A binder for this site on the ApaG protein has to satisfy two kinds of chemistry at once. The target's strands expose aromatic and aliphatic side chains, which favor burial, beside charged ones, which need either water or a polar partner. The binder here is an antibody Fv.

Target sequence: MVQQVTNGIKISAKSTYNGILQQNNQLYYSFNYYISIENESQDTVKLTRRFWTIYDSLSNIDFVEGEGVVGQTPILRPKDQYTYRSNCFLSSTFGAMKGFYKMIDIHTQEEFLVAIPTFQLTTTPSLN

Starting design: VH: QVQLVQSGAEVKKPGSSVKVSCKASGGSFSSATIHWVRQAPGQGLEWIGRIIVIGDYTNYNQKFKGRATITADKSTSTAYMELSSLRSEDTAVYYCARDKRNSVGALDYWGQGTLVTVSS VL: QIQLTQSPSSLSASVGDRVTITCSASSSVLFLYWYQQKPGKAPKAWIYYERPADSGVPSRFSGSGSGTDYTLTISSLQPEDFATYYCQQTTKKTWTFGGGTKVEIK

In silico complex, binder last:
């Protein structure tokens, strides 16, 4: 599990391998990733957009973006925590994800970015 | 689609003021953040300030604090930047700019620029 | 207030060359943007952090870096790439541009 704090917002990320998926004669390696978002600031903020960079050792870098996370645009008051799970498919057994969230201060309407720390996607469990 | 159309070029004397307009179309003006950036001839880009339209929240580059005033008129979808106590060093092209709704907050839409010439 | 120093201020290169432009911040930044500006035109958003601003940005452009040091790389320079490139960083309340790098035909 990796963590990073940006503008008083703590992001924690981890992943687990979830097996193989076959689609249209192609094999994909399925990974679940778990994100925890904790508001350590004194402001009330709303997560409005996500931006992912996905590294796949056998493919080009992929960029994914969209509104909210898992169909929601959560609002976090001071000390609130929001957690979600989602998935990612790679063509290989090794890759990584990183990115950022766009957030808005509900009161001032100030927009800012929150970094998502890089985490690995691997079929090989850690021995440490 | 978002478009930003600025007022025309101006020639001003030192010590006077200029007010540049930026009319927005396409997209929601009331939820926008409008930035002002200038560029002196042969020089780089310099951020002046911005306004968050919905709450009239402004922030300025410290270099321009006290001389620059940024306002917005929701009824006409127009932002304004006024620069007072003009000097020859203020000769520049003045741009308004805003972000895309679906972007990372970079300045994606720019007006055509307004040349302000300060000469005696 | 964070200062951005671009290097070099100008360069001359030939079509097909690999070009690297640097942007150094006076203190650590997390997010850095690149703009392309052609003479007489407004700047265009070009690279957001490590990703292209939109699908019109050629794949030969890439951004990288972290902390205080960031680069824009053009893997094989093309005639339409001759322009001035600016880096820019933002906080919640301030936006700062680098001094620019002019890329010219050799």
């Amino acid at each position: 599990m990796v963590q990073q704090v940006t503008n008083g917002i703590k992001i924690s990320a981890k992943s687990t391998y979830n097996g193989i998926l076959q689609q249209n004669n192609q094999l994909y390696y399925s990974f679940n990733y778990y994100i925890s978002i904790e508001n350590e600031s004194q402001d009330t903020v709303k997560l409005t957009r996500r931006f992912w960079t996905i590294y796949d050792s056998l493919s080009n870098i992929d960029f994914v973006e969209g509104e909210g996370v898992v169909g929601q645009t959560p609002i976090l008051r001071p000390k609130d925590q929001y957690t979600y799970r989602s998935n990612c498919f790679l063509s290989s057994t090794f890759g990584a994800m990183k990115g950022f969230y766009k957030m808005i201060d509900i009161h001032t309407q100030e927009e800012f970015l929150v970094a998502i720390p890089t985490f690995q996607l691997t079929t090989t469990p850690s021995l440490n | 689609q978002v478009q930003l159309v600025q007022s025309g070029a101006e020639v001003k004397k030192p010590g006077s003021s200029v007010k540049v307009s930026c009319k927005a179309s396409g997209g929601s003006f009331s939820s926008a953040t409008i930035h002002w950036v200038r560029q002196a001839p042969g020089q780089g880009l310099e951020w002046i300030g911005r306004i968050i339209v919905i709450g009239d929240y402004t922030n300025y580059n410290q270099k321009f604090k006290g001389r620059a005033t940024i306002t917005a008129d929701k009824s006409t979808s127009t932002a304004y930047m006024e620069l007072s106590s003009l000097r020859s060093e203020d000769t520049a092209v003045y741009y308004c700019a805003r972000d895309k709704r679906n972007s990372v907050g970079a300045l994606d839409y720019w007006g055509q620029g307004t040349l302000v010439t300060v000469s005696s | 207030q964070i200062q951005l120093t671009q290097s070099p201020s100008s360069l001359s290169a030939s079509v097909g060359d690999r070009v690297t432009i640097t942007c150094s911040a006076s203190s650590s930044v997390l997010f850095l943007y690149w703009y392309q500006q052609k003479p007489g035109k407004a700047p265009k958003a070009w690279i957001y952090y490590e990703r292209p601003a939109d699908s019109g940005v050629p794949s030969r452009f890439s951004g990288s870096g972290s902390g205080t040091d960031y680069t824009l790389t053009i893997s094989s320079l093309q005639p339409e790439d001759f322009a001035t490139y600016y880096c820019q960083q933002t906080t919640k309340k301030t936006w700062t541009f680098g001094g620019g790098t002019k890329v010219e035909i050799k």

All structures and outcomes below come from computation, and none from experiment. Residues are numbered sequentially along each chain, with the binder's marked heavy or light. Each candidate is made from, and compared with, the best design so far, called the reference.

Q: Light Leu30, in CDR-L1, rests against target Thr6. Does light L30V tend to improve or spoil predicted binding?

A: It tends to improve it, and this candidate becomes the reference. The valine meets target Ala115, while heavy Tyr57 gains packing and a hydrogen bond with target Glu110. The shorter side chain may let the whole Fv settle differently.

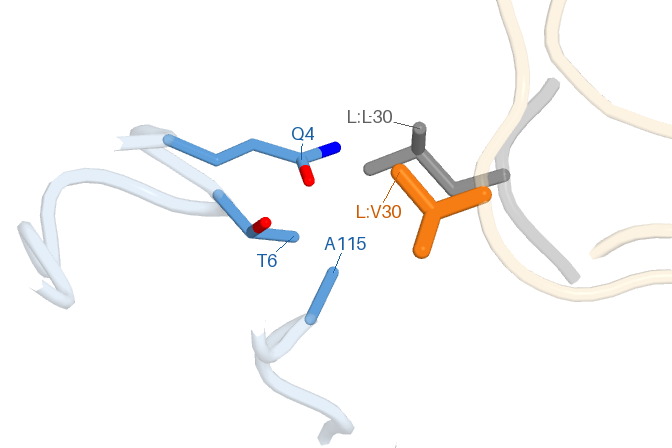
Light L30V near target Gln4, Thr6 and Ala115, with the old side chain gray, the new one orange and target residues blue. The close-ups each come from a single predicted structure, whose polar contacts are dashed; the text counts only contacts that most of the models share.

Q: Light Lys92, in CDR-L3, forms salt bridges with target Asp43 and Asp105 and touches target Glu110 and Phe112. Does light K92D build on the reference or undermine it?

A: It undermines predicted binding and is dropped. The aspartate finds no steady partner, and heavy Tyr57 loses its hold on target Glu110. A negative charge is probably repelled by this acidic patch.

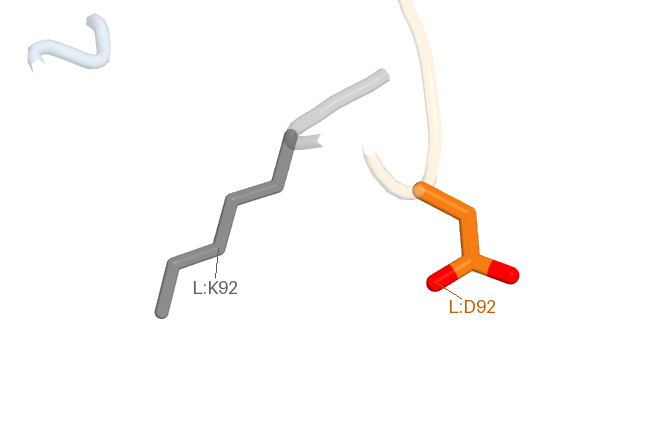
Light K92D, with the old binder laid onto the new pose and no target residues drawn.

Q: Light Phe31, in CDR-L1, lies against target Phe100, Leu113, Val114 and Ala115. If light F31Y were the only difference from the reference, would binding remain the same?

A: No, it is predicted to decrease, so the reference stands. The tyrosine keeps only target Phe100 and Leu113. Light Val30 reaches target Thr6, but heavy Tyr57 parts from target Glu110. The added hydroxyl may be too bulky or polar for this hydrophobic surface.

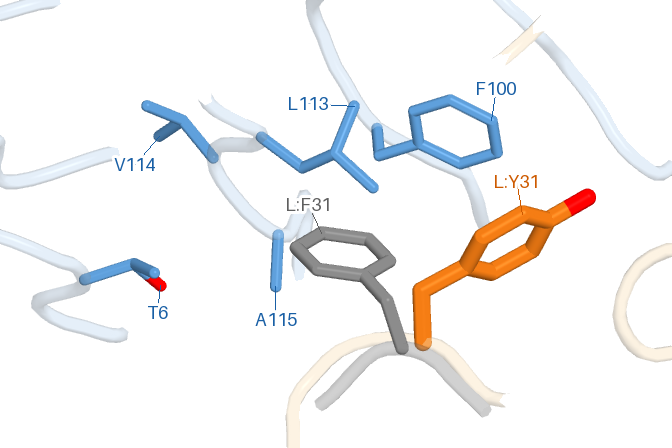
Light F31Y with target Thr6, Phe100, Leu113, Val114 and Ala115.

Q: Light F31A removes the same ring from that hydrophobic surface. What does it do to binding?

A: It strengthens predicted binding and is carried forward. The alanine touches only target Phe100, and light Tyr49 loses target Lys98. However, light Val30 gains target Phe100, heavy Val104 gains target Leu113, and the heavy Arg101 backbone hydrogen-bonds to target Lys102. The ring may have been holding its neighbors away.

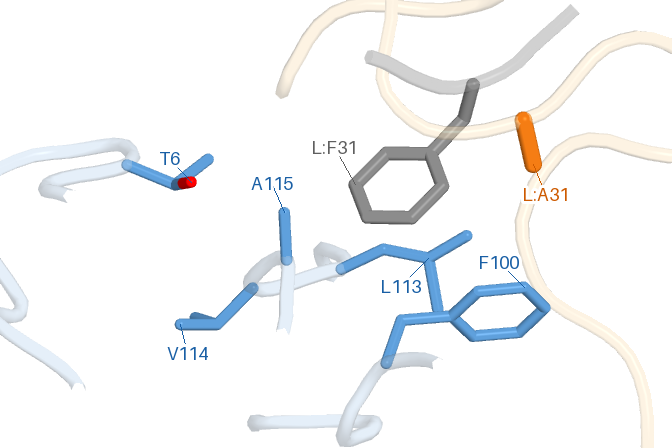
Light F31A with target Thr6, Phe100, Leu113, Val114 and Ala115.

Q: Light Lys92 still pairs with target Asp43 and Asp105. Does the light K92Y candidate bind more tightly than the reference?

A: No, it is predicted to bind far less tightly, and the lysine stays. The tyrosine touches target Asn7 and Phe112 but cannot form salt bridges. Aromatic packing appears a poor substitute for positive charge here.

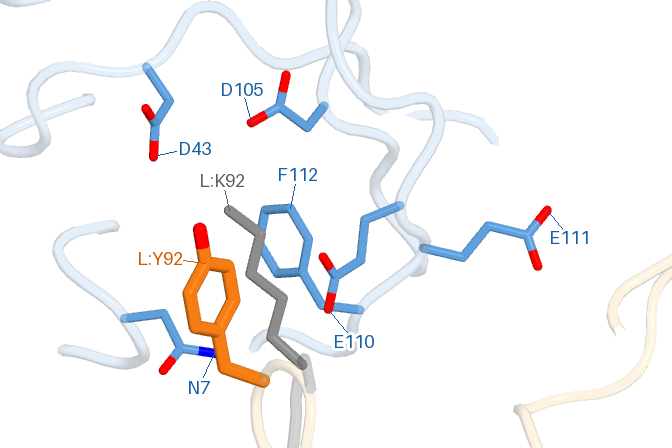
Light K92Y with target Asn7, Asp43, Asp105, Glu110, Glu111 and Phe112.

Q: Light Arg51, in CDR-L2, lies against target Phe63 and forms a salt bridge with target Glu65. What does light R51N do to affinity?

A: It lowers predicted affinity sharply and is rejected. The modelled complex is too uncertain for new contacts to be assigned. Plausibly, a short, neutral asparagine supplies neither the reach nor the charge needed.

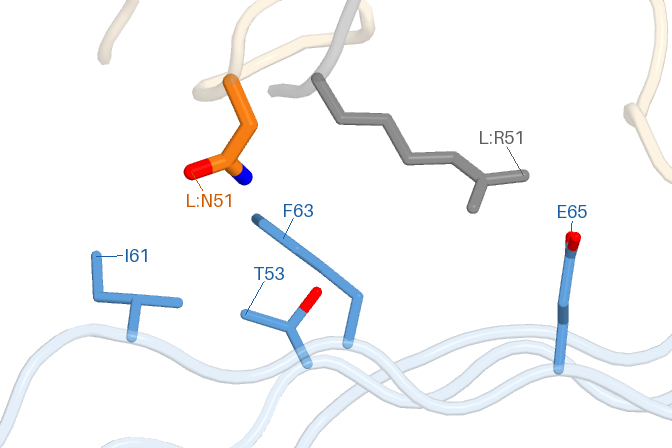
Light R51N with target Thr53, Ile61, Phe63 and Glu65.

Q: Heavy Arg50, in CDR-H2, makes a salt bridge with target Glu110. Does heavy R50H tend to improve or spoil predicted binding?

A: It seems to do neither, so the reference is unchanged. The histidine has no steady contact, but among several shifts elsewhere, heavy Asn59 gains a hydrogen bond to target Glu110. That may offset the lost salt bridge.

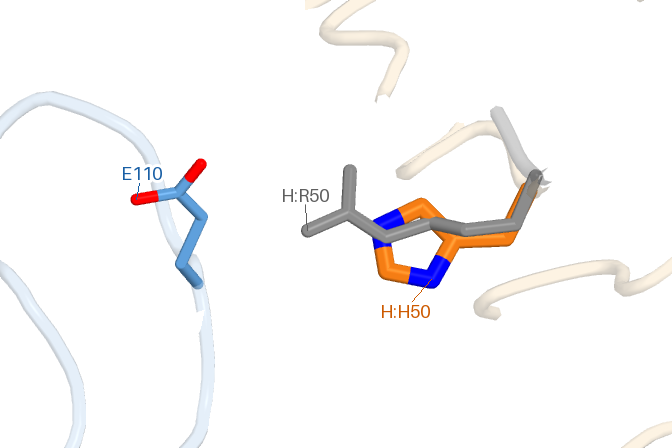
Heavy R50H with target Glu110.

Q: Heavy Asn102, in CDR-H3, touches and hydrogen-bonds to target Arg49, while light Arg51 engages target Phe63 and Glu65. Does heavy N102Y + light R51I build on the reference or undermine it?

A: It severely undermines predicted binding, and neither edit is kept. The tyrosine still touches target Arg49 and the isoleucine target Phe63, but the hydrogen bond and salt bridge are gone. Light R51N suggests that losing the arginine matters, though this pair cannot apportion the blame.

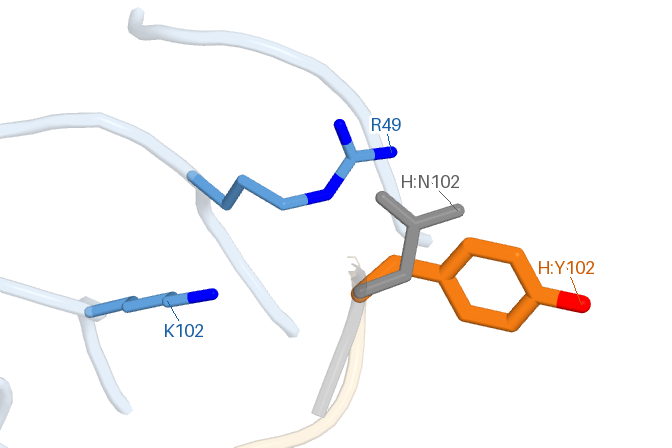
Heavy N102Y with target Arg49 and Lys102.

Q: If heavy N102D, replacing that same partner of target Arg49, were the only difference from the reference, would binding remain the same?

A: Yes, it is expected to stay about the same, and the edit is not adopted. The aspartate touches target Arg49 and hydrogen-bonds to it through the backbone. No salt bridge appears, which may explain why the charge adds little.

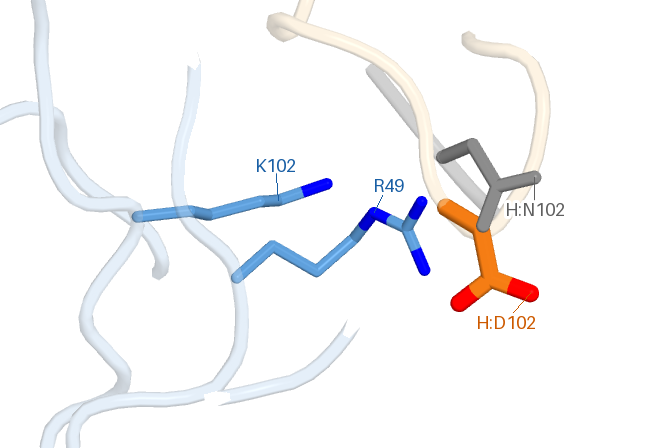
Heavy N102D with target Arg49 and Lys102.

Q: Heavy Ile52, in CDR-H2, contacts target Gln109 and Glu110, and the backbone of heavy Arg101, in CDR-H3, hydrogen-bonds to target Lys102. What does heavy I52V + heavy R101K do to binding?

A: It strengthens predicted binding, and both edits enter the reference. The valine keeps the same partners, while the lysine has no steady one. Heavy Asn102 gains a backbone hydrogen bond to target Arg49 and light Val30 reaches target Thr6, but heavy Val104 loses target Leu113. These shifts do not clearly explain the gain, and neither edit can be credited alone.

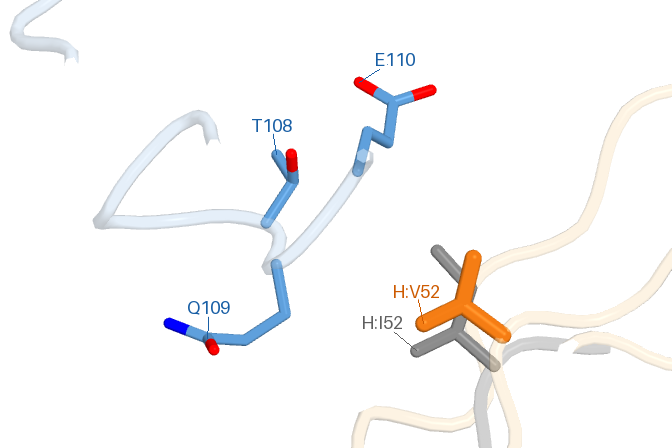
Heavy I52V with target Thr108, Gln109 and Glu110.

Q: Heavy Val104, in CDR-H3, sits against target Phe51. Does the heavy V104D candidate bind more tightly than the reference?

A: No, predicted binding is far weaker, so the valine remains. No reliable arrangement of the complex emerges. The likely cost is pulling a carboxylate out of water onto a hydrophobic surface.

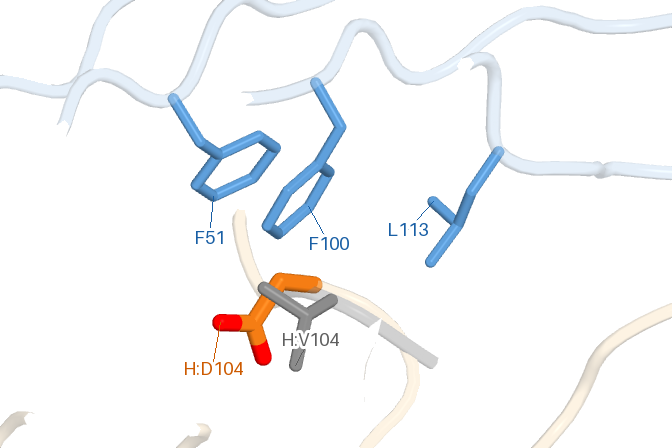
Heavy V104D with target Phe51, Phe100 and Leu113.

Q: Heavy Gly55, in CDR-H2, has no lasting contact with the target. What does heavy G55N do to affinity?

A: It raises predicted affinity, giving a new reference. The asparagine hydrogen-bonds to the backbone of target Thr108, probably adding an anchor on a loop that glycine left unengaged at this spot.

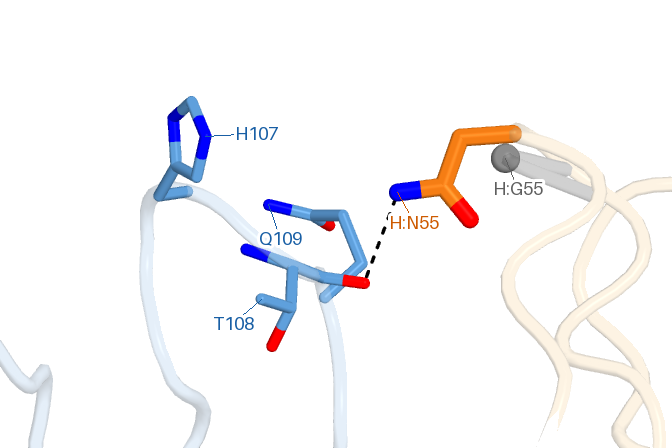
Heavy G55N with target His107, Thr108 and Gln109.

Q: Heavy Asn102 now holds target Arg49 through packing and a backbone hydrogen bond. In this setting, does heavy N102D tend to improve or spoil predicted binding?

A: It again seems to do neither, and the asparagine stays. The aspartate keeps both contacts, presumably because neither requires the side-chain amide.

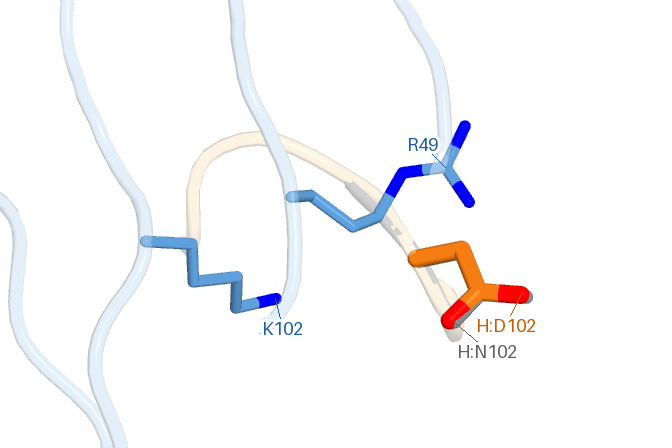
Heavy N102D with target Arg49 and Lys102.

Q: Heavy Asn102 meets target Arg49, and light Ala31 touches target Phe100. Does heavy N102D + light A31L build on the reference or undermine it?

A: It greatly undermines predicted binding, and both edits are dropped. The leucine touches target Phe100 and Leu113, while the aspartate stays against target Arg49 without the hydrogen bond. Since heavy N102D alone is neutral, the leucine is implicated, by itself or in combination. Bulk at this position again seems unwelcome, despite the added contact.

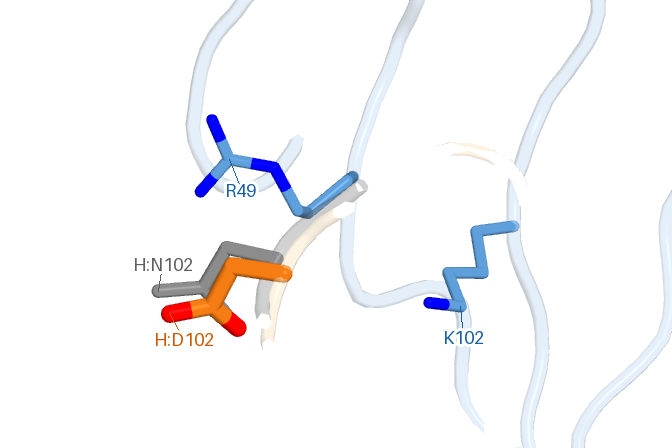
Heavy N102D, one edit of the pair, with target Arg49 and Lys102.

The best candidate overall carries heavy I52V + heavy G55N + heavy R101K + light L30V + light F31A, and it is predicted to bind far better than the start, with a confidently modelled interface.

Final design: VH: QVQLVQSGAEVKKPGSSVKVSCKASGGSFSSATIHWVRQAPGQGLEWIGRIVVINDYTNYNQKFKGRATITADKSTSTAYMELSSLRSEDTAVYYCARDKKNSVGALDYWGQGTLVTVSS VL: QIQLTQSPSSLSASVGDRVTITCSASSSVVALYWYQQKPGKAPKAWIYYERPADSGVPSRFSGSGSGTDYTLTISSLQPEDFATYYCQQTTKKTWTFGGGTKVEIK

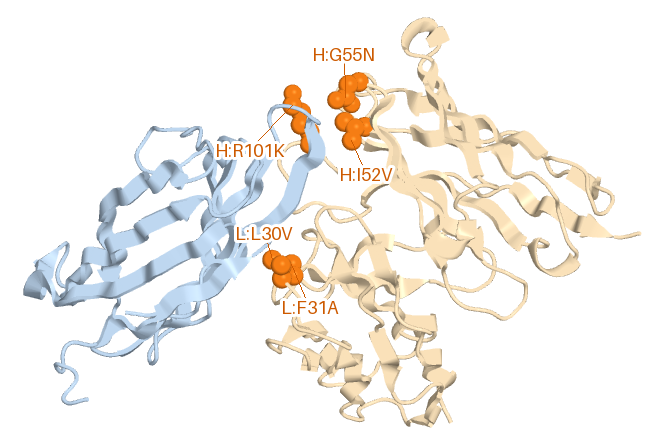
The whole final complex, with the target pale blue, the binder pale orange and side chains that differ from the start as orange spheres.

For this target, the predictions favor long, positive side chains at light 92, facing target Asp43 and Asp105, and at light 51, across target Phe63 and Glu65. On the hydrophobic surface they favor compact nonpolar residues: valine at heavy 104 against target Phe51, and valine at light 30 and alanine at light 31 around target Phe100. They also favor asparagine at heavy 55, bonding to the target Thr108 backbone, and heavy Val52 and Lys101 as a pair. Light Glu50 engages target Tyr55 and Lys98, though no edit tests it.

Histidine at heavy 50 and aspartate at heavy 102 are each tolerated. The predictions disfavor acidic residues at light 92 or heavy 104, loss of the positive charge at light 51 or light 92, and bulky side chains at light 31, even when they touch more of the target.